# Side-chain swaps in a nanobody against 6-carboxytetrahydropterin synthase

How does one binder suit a strand, greasy helix faces and scattered charges all at once? This site on 6-carboxytetrahydropterin synthase from Phytoactinopolyspora mesophila mixes all three. Covering its isoleucines and leucines sheds water favorably, but any polar group buried alongside them needs a new partner.

The target sequence is: MSIHIDHDHMISRASTHHARRVHGHDWEVSWLPEQQLTRNKAITAMTLAEIVATKTADGGLHCDDPDWSLIDTLASELGLTGPAAVASLGA

The starting binder, a 123-residue nanobody, is: QVQLVESGGGLAQAGGSLRLSCAASGRISSNSILAWFRQPPGKEREFVAAGFLNGAVSYYADSVKGRFTISRDNAKNTVYLQMNSLKPEDTAVYYCAALNGLRLLDEGEYDYWGQGTQVTVSS

Folding the sequences together gives this model.
């Protein structure tokens, strides 16, 4: 489970999502369209994408999964709840 | 308070392998991130790899993808960097760092740093 990062791109290995650097220091992430993000928030968004894709491949994200604590924390940096982030990644 | 101890550096031939270790002590969450940075001679410190102690996600700089692999022993709060197919360009002091929070890849965001371990790759 990994994310590969270079100067202009971030690629999730478990999901189809990606991030790209746009003008200046702003980033856009494929599952958060039309939002410009700081680099750290783009990393957070890509981390969520990787976690959720891996859980989906392993039989789904159950309500008592210990990773919900991490998912909720990461989503809050993006102004989302964990469940809202998971729903957006599944759409 | 967290203390970090790197080990495993040394001399390698090009094409060879080394394994670095970073042991964390003190109060550290399994959701904490340990990272490897390196400073080549005469250059700025650069990101190499990072991962959650719980193994949820790993991150790699493009320059090391496919050659370096991060792993961990969560029971020992230790992260390893397996370095394969070493190149002379990998010569650097390698530093372990711990992230207090979820801001990754920016060295200014890391709260704790080790002393560094020298890796030298001869041609």
């Amino acid at each position: 489970m990994s994310i590969h990062i270079d100067h202009d791109h971030m690629i999730s290995r478990a999901s189809t999502h990606h991030a790209r650097r746009v003008h200046g220091h702003d980033w856009e992430v494929s599952w958060l369209p039309e939002q410009q993000l700081t680099r750290n928030k783009a990393i957070t968004a890509m981390t969520l994408a990787e976690i959720v894709a891996t859980k989906t491949a392993d039989g789904g994200l159950h309500c008592d999964d210990p990773d919900w604590s991490l998912i909720d924390t990461l989503a809050s940096e993006l102004g989302l709840t964990g469940p809202a982030a998971v729903a957006s990644l599944g759409a | 308070q967290v203390q970090l101890v790197e080990s495993g550096g040394g001399l390698a031939q090009a094409g060879g392998s080394l394994r670095l270790s970073c042991a964390a002590s003190g109060r550290i969450s399994s959701n904490s991130i340990l990272a490897w940075f390196r400073q080549p001679p005469g250059k700025e410190r650069e990101f190499v790899a990072a991962g959650f102690l719980n193994g949820a996600v790993s991150y790699y700089a493009d320059s090391v993808k496919g050659r370096f692999t991060i792993s961990r022993d969560n029971a020992k709060n230790t992260v390893y960097l397996q370095m394969n197919s070493l190149k002379p360009e990998d010569t650097a002091v390698y530093y372990c760092a711990a992230l207090n929070g979820l801001r990754l890849l920016d060295e200014g965001e890391y709260d704790y740093w080790g002393q560094g371990t020298q890796v030298t790759v001869s041609s």

Nothing here is measured in a lab: the structures are predicted, and each effect is judged from the computed interface. Each trial makes one swap in the parent, the best design so far. Numbering runs sequentially along each chain, without an antibody scheme. Residues belong to the binder, whose variable loops are CDR1, CDR2 and CDR3, unless marked as the target's.

## Trial 1: glutamate in place of Gly108

Problem: Gly108, in CDR3, has no lasting contact with the target. Does glutamate here strengthen the binder's hold?

Solution: Yes, predicted binding strengthens, and this variant becomes the parent. Glu108 makes no steady contact either, but Leu105 now rests against target Arg39 and Asp106 hydrogen-bonds to target Asn40. Meanwhile Val57 leaves target Thr47, and Leu102 leaves target Thr73. Replacing a flexible glycine may settle the loop into a more useful shape.

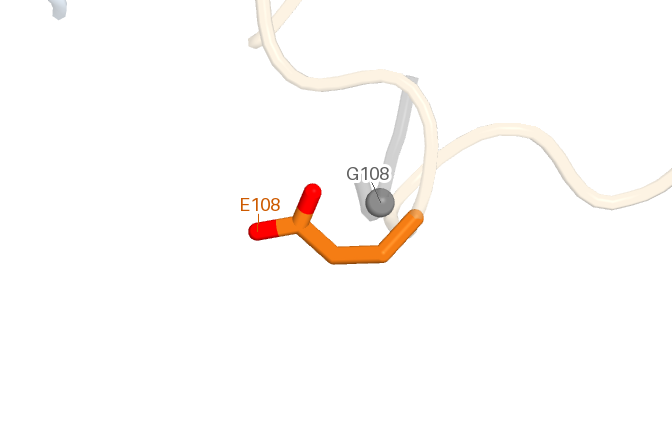
Glutamate (orange) in place of Gly108 (gray), with no target residue (blue in other close-ups) near enough to draw. Throughout, dashed lines are the polar contacts of just the one model drawn; only those that persist from model to model count as bonds in the text.

## Trial 2: proline in place of Ala56

Problem: Ala56, in CDR2, only grazes target Met1. Should the proline variant bind worse than the parent?

Solution: Yes, it is predicted to bind far worse, and no reliable pose emerges. Proline restricts the backbone and removes its amide hydrogen, which may distort the approach to the target's strand.

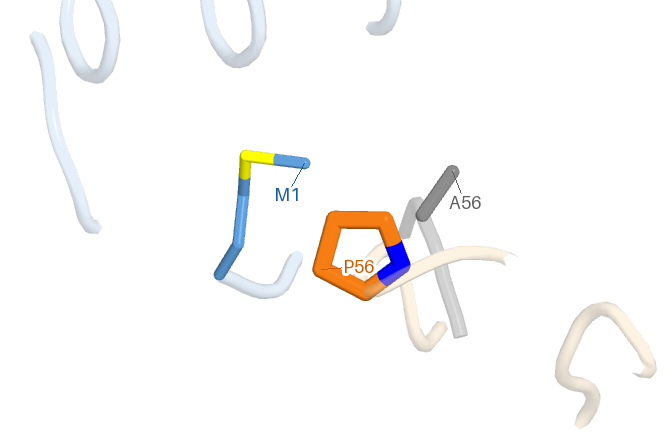
Proline in place of Ala56, overlaid on the parent's pose beside target Met1.

## Trial 3: asparagine in place of Arg103

Problem: Arg103, in CDR3, lies against target Asn40. How does predicted affinity change with asparagine here?

Solution: Predicted affinity falls sharply, and the binder's placement becomes uncertain. Asparagine may be too short to reach that neighbor, though the lost charge could also matter.

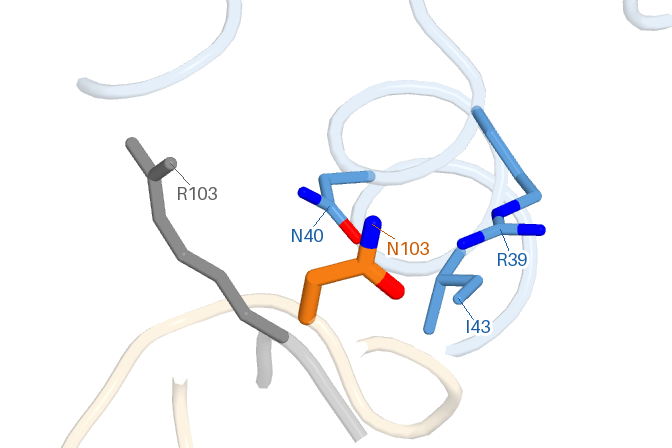
Asparagine in place of Arg103, overlaid on the parent's pose with target Arg39, Asn40 and Ile43.

## Trial 4: glutamate in place of Asp106

Problem: Asp106, in CDR3, forms a salt bridge with target Arg39 and a hydrogen bond with target Asn40. How would binding shift with glutamate?

Solution: It is predicted to weaken. Glu106 keeps the salt bridge but loses the hydrogen bond. Arg103 and Leu105 come off target Asn40 and Arg39, although Val57 and Leu102 regain target Thr47 and Thr73. The extra methylene probably spoils the spacing against this helix.

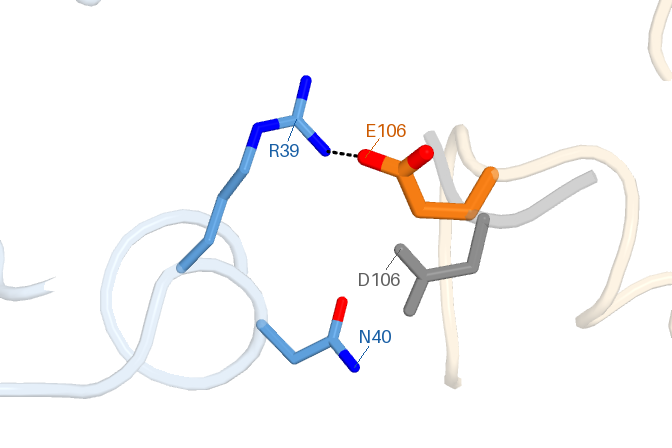
Glutamate in place of Asp106, with target Arg39 and Asn40.

## Trial 5: aspartate in place of Glu109

Problem: Glu109, in CDR3, has no consistent partner on the target. Does aspartate tighten the binder's grip?

Solution: No, modelled binding gets weaker. Asp109 hydrogen-bonds to target Asn40, but Arg103 and Asp106 both lose that residue, and Leu105 loses target Arg39. Val57 and Leu102 return to target Thr47 and Thr73. The new bond seems to displace a better arrangement.

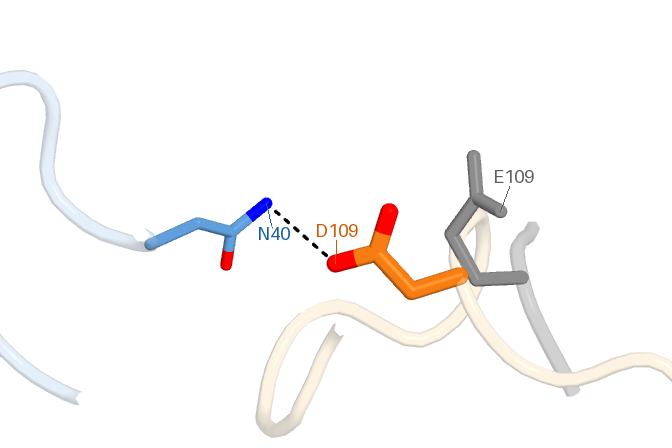
Aspartate in place of Glu109, with target Asn40.

## Trial 6: threonine in place of Ile28

Problem: Ile28, in CDR1, sits away from the interface. Should threonine here make a poorer binder than the parent?

Solution: Yes, a far poorer one by prediction, with no dependable pose. Target contacts do not explain this, though the isoleucine may support the nanobody's own loops.

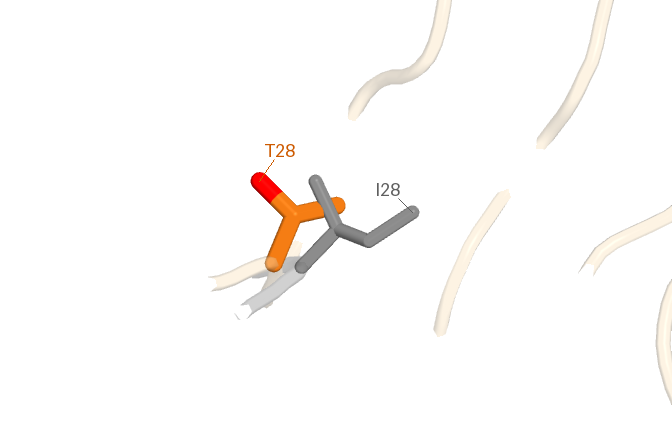
Threonine in place of Ile28, overlaid on the parent's pose, with no target residue near enough to draw.

## Trial 7: phenylalanine in place of Tyr59

Problem: Tyr59, in CDR2, leans on target Ile3 and Ile5 and hydrogen-bonds to target Thr47. What does phenylalanine do to predicted affinity?

Solution: Predicted affinity falls. The ring keeps both isoleucines and also touches target Ile43 and Thr47, and Val57 regains that threonine. The hydrogen bond is gone, however, and the added packing apparently cannot replace a hydroxyl that satisfies a polar group amid greasy ones.

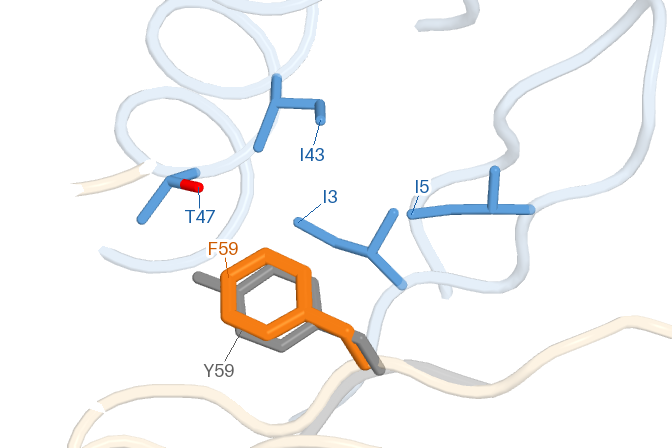
Phenylalanine in place of Tyr59, with target Ile3, Ile5, Ile43 and Thr47.

## Trial 8: glutamine in place of Leu102

Problem: Leu102, in CDR3, nestles against target Thr44, Thr47 and Leu74. How would binding respond to glutamine?

Solution: It is expected to weaken greatly, and no convincing complex appears. Leucine suits the target's leucine and threonine methyl groups, whereas an amide would probably give up water without adequate compensation.

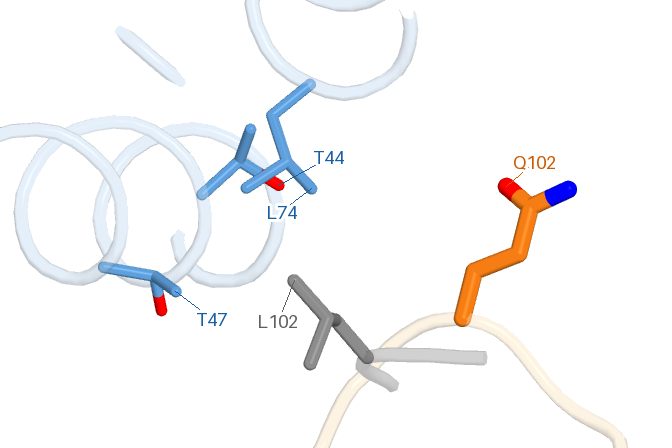
Glutamine in place of Leu102, overlaid on the parent's pose with target Thr44, Thr47 and Leu74.

## Trial 9: glutamine in place of Ala56

Problem: Ala56 just brushes target Met1. Does the longer glutamine improve the hold?

Solution: No, predicted binding gets much weaker, and the pose is unresolved. Since proline also fares badly, this spot may need a small residue with an ordinary backbone. The faint contact alone explains neither result.

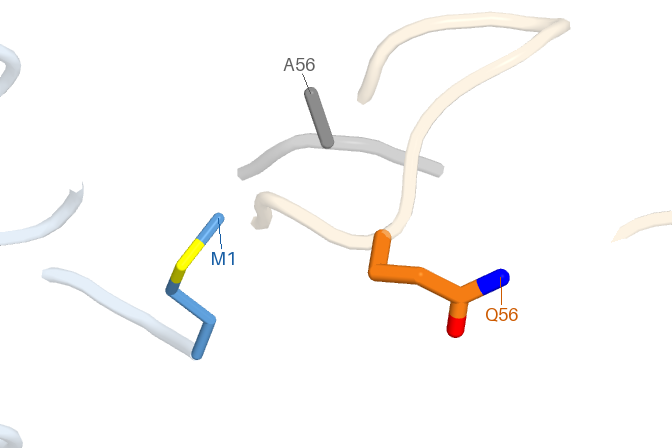
Glutamine in place of Ala56, overlaid on the parent's pose beside target Met1.

## Trial 10: aspartate in place of Val57

Problem: Val57, in CDR2, touches Ile3 on the target's strand and Ile51 on its helix. Should the aspartate variant bind less well than the parent?

Solution: Yes, far less well in the prediction, which cannot place it reliably. Burying a carboxylate between two isoleucines is probably too costly.

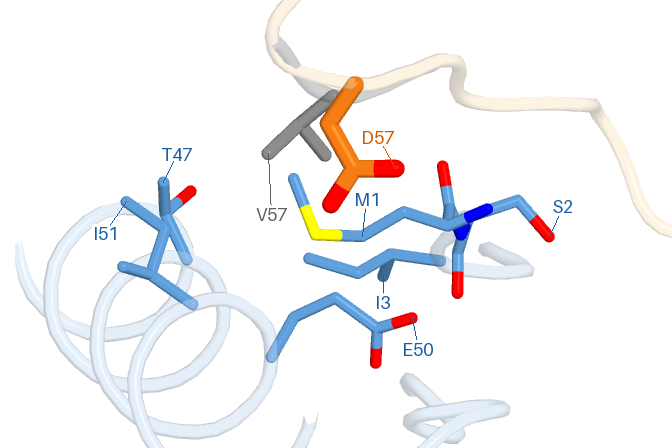
Aspartate in place of Val57, overlaid on the parent's pose near target Ile3, Thr47, Glu50 and Ile51.

## Trial 11: glycine in place of Ser58

Problem: Ser58, in CDR2, makes backbone-to-backbone hydrogen bonds with target Met1 and Ile3. What happens to predicted affinity with glycine?

Solution: Predicted affinity drops steeply, leaving no trustworthy pose. Glycine can form the same bonds, but its flexibility probably makes this segment harder to hold as a strand.

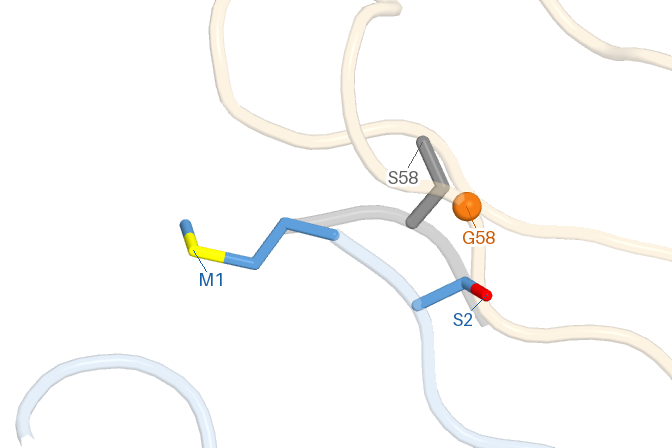
Glycine in place of Ser58, overlaid on the parent's pose with target Met1 and Ser2.

## Trial 12: leucine in place of Asp106

Problem: Asp106 pairs with target Arg39 and Asn40. How would binding shift if the binder took on leucine here?

Solution: It is predicted to weaken. Leu106 trades both polar links for contact with target Ile43. Val57 regains target Thr47, while Asp62 stops resting on target Asp6. The greasy contact seems only a partial substitute.

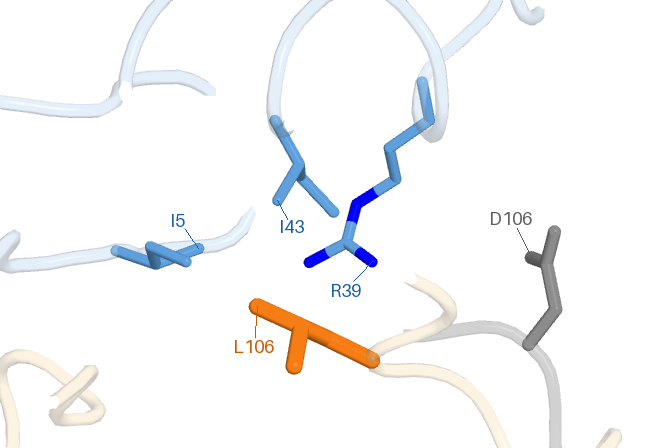
Leucine in place of Asp106, with the parent overlaid on the new pose near target Ile5, Arg39 and Ile43.

## Trial 13: phenylalanine in place of Val57

Problem: Val57 sits against target Ile3 and Ile51. Does phenylalanine strengthen binding?

Solution: No, computed binding is far weaker, with no credible placement. The ring is hydrophobic but probably too bulky. Together with the aspartate result, this suggests a space for something both small and nonpolar.

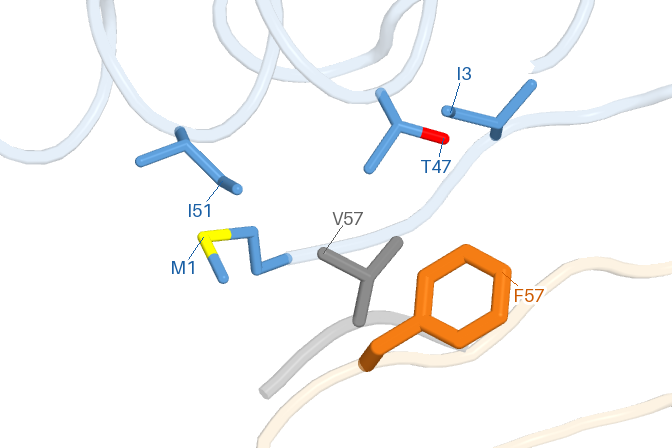
Phenylalanine in place of Val57, overlaid on the parent's pose with target Met1, Ile3, Thr47 and Ile51.

## Trial 14: tryptophan in place of Leu104

Problem: Leu104, in CDR3, presses on target Ile43. Should the tryptophan variant bind worse than the parent?

Solution: Yes, it is expected to bind far worse, and its pose is too doubtful to read contacts from. The large indole may not fit against the helix.

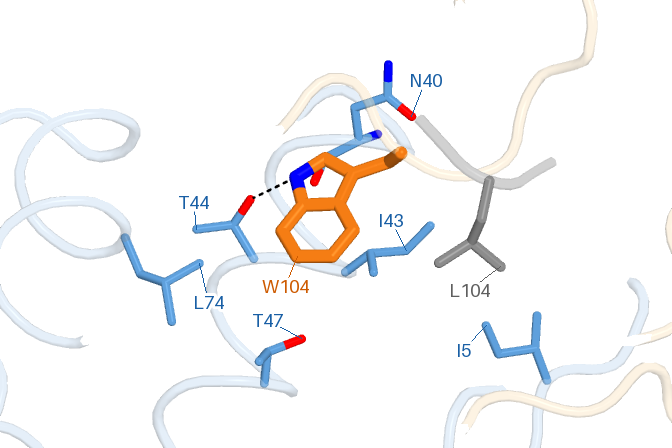
Tryptophan in place of Leu104, with target Ile5, Asn40, Ile43, Thr44, Thr47 and Leu74.

## Trial 15: asparagine in place of Asp106

Problem: Asp106 links target Arg39 and Asn40. How does predicted affinity change with asparagine, its neutral counterpart?

Solution: Predicted affinity plunges, and no firm pose is found. Losing the salt bridge probably contributes, but uncharged leucine costs less, perhaps thanks to its contact with target Ile43. With glutamate also worse, both charge and length appear to matter.

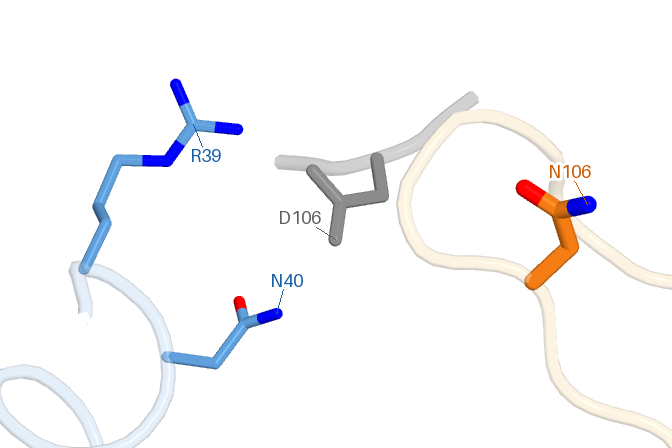
Asparagine in place of Asp106, overlaid on the parent's pose with target Arg39 and Asn40.

## Trial 16: threonine in place of Leu104

Problem: Leu104 meets target Ile43. How would binding move with threonine here?

Solution: It is predicted to weaken severely, and the complex becomes uncertain. Smaller and more polar, threonine probably covers the target's isoleucine poorly.

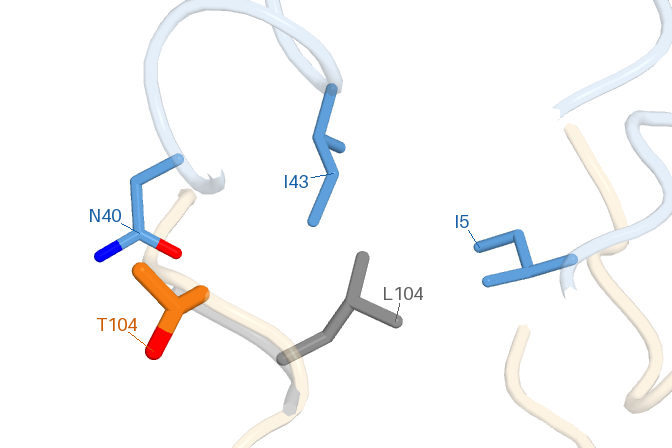
Threonine in place of Leu104, overlaid on the parent's pose with target Ile5, Asn40 and Ile43.

## Trial 17: isoleucine in place of Leu104

Problem: Leu104 rests on target Ile43. Does its isomer, isoleucine, give a firmer hold?

Solution: Yes, predicted binding strengthens, and the new parent carries Ile104 alongside Glu108. Ile104 keeps the contact with target Ile43, and Val57 regains target Thr47. Branching nearer the backbone may improve the fit, but threonine branches there too, so leucine-like size and greasiness seem necessary as well.

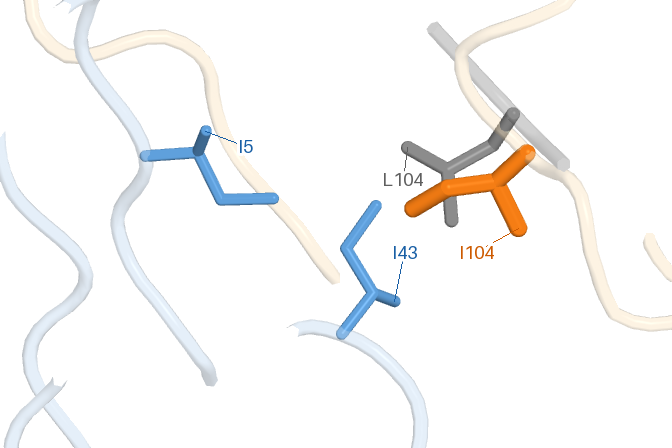
Isoleucine in place of Leu104, with target Ile5 and Ile43.

## Trial 18: isoleucine in place of Leu99

Problem: Leu99, early in CDR3, makes no stable contact with the target. Should the isoleucine variant bind worse than the parent?

Solution: No, it is predicted to bind better, and it becomes the parent. Ile99 also stays off the target, while Leu102 picks up target Thr47, a contact seen in an earlier parent too. The effect is probably indirect, perhaps through support of the loop.

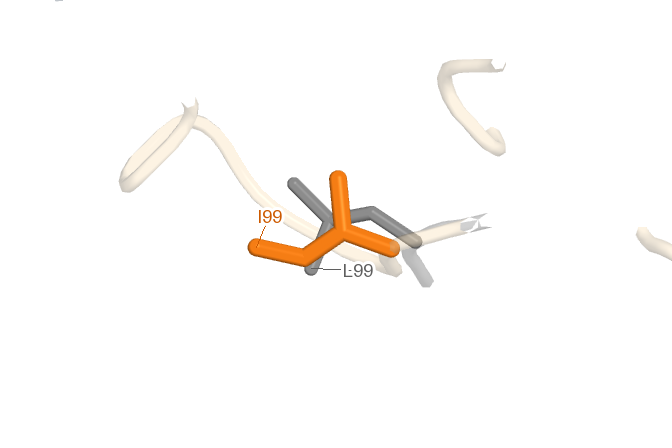
Isoleucine in place of Leu99, with no target residue near enough to draw.

## Trial 19: leucine in place of Asp111

Problem: Asp111, late in CDR3, has no regular target partner. What does leucine do to predicted affinity?

Solution: Predicted affinity holds about steady, so the parent is kept. Leu111 finds no partner either, which may be why so different a side chain matters so little.

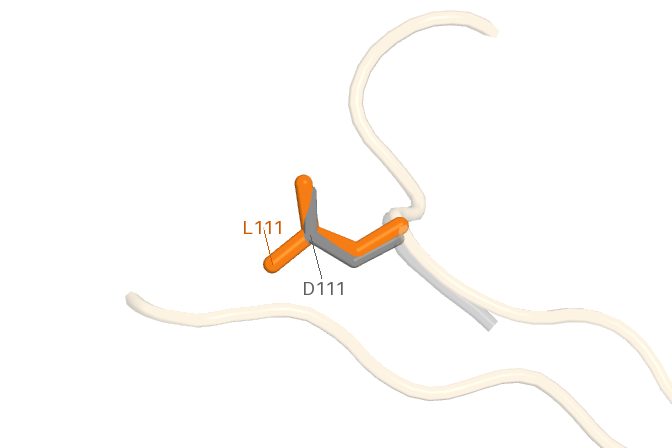
Leucine in place of Asp111, with no target residue near enough to draw.

## The resulting design

The best design carries glutamate in place of Gly108, isoleucine in place of Leu104 and isoleucine in place of Leu99. It is predicted to bind far better than the starting nanobody, and its interface is modelled with confidence.

Its sequence is: QVQLVESGGGLAQAGGSLRLSCAASGRISSNSILAWFRQPPGKEREFVAAGFLNGAVSYYADSVKGRFTISRDNAKNTVYLQMNSLKPEDTAVYYCAAINGLRILDEEEYDYWGQGTQVTVSS

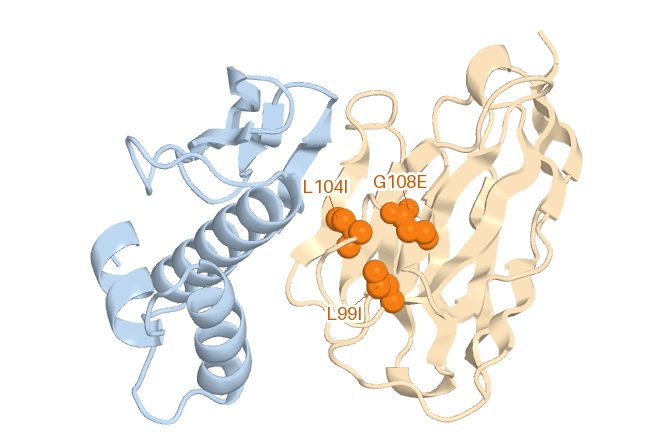
The final complex, with the target pale blue, the binder pale orange and the side chains that differ from the start as orange spheres.

## What does this target want from a binder?

The predictions favor backbone pairing along the target's first strand: Ser58 with target Met1 and Ile3, framework Tyr60 with target Ile3 and Ile5, and framework Asp62 with target Ile5. Around that pairing they favor small Ala56, compact nonpolar Val57, and Tyr59 with its hydroxyl on target Thr47. Phe52 covers target Thr47 and Leu70, and Lys65 touches target His4, but neither position is tested.

On the target's helices, they favor medium-sized aliphatic side chains, with Leu102 against target Thr44, Thr47 and Leu74, and Ile104 against target Ile43. Beside these, the short acid Asp106 engages both target Arg39 and Asn40, flanked by Leu105 and Arg103. Residues without steady target contact count too, with Ile28, Ile99, Glu108 and Glu109 each preferred to the alternative compared.

The predictions disfavor polar replacements at binder positions 57, 102 and 104, large rings at 57 and 104, proline or glutamine at 56, glycine at 58, and lengthening or neutralizing the acid at 106.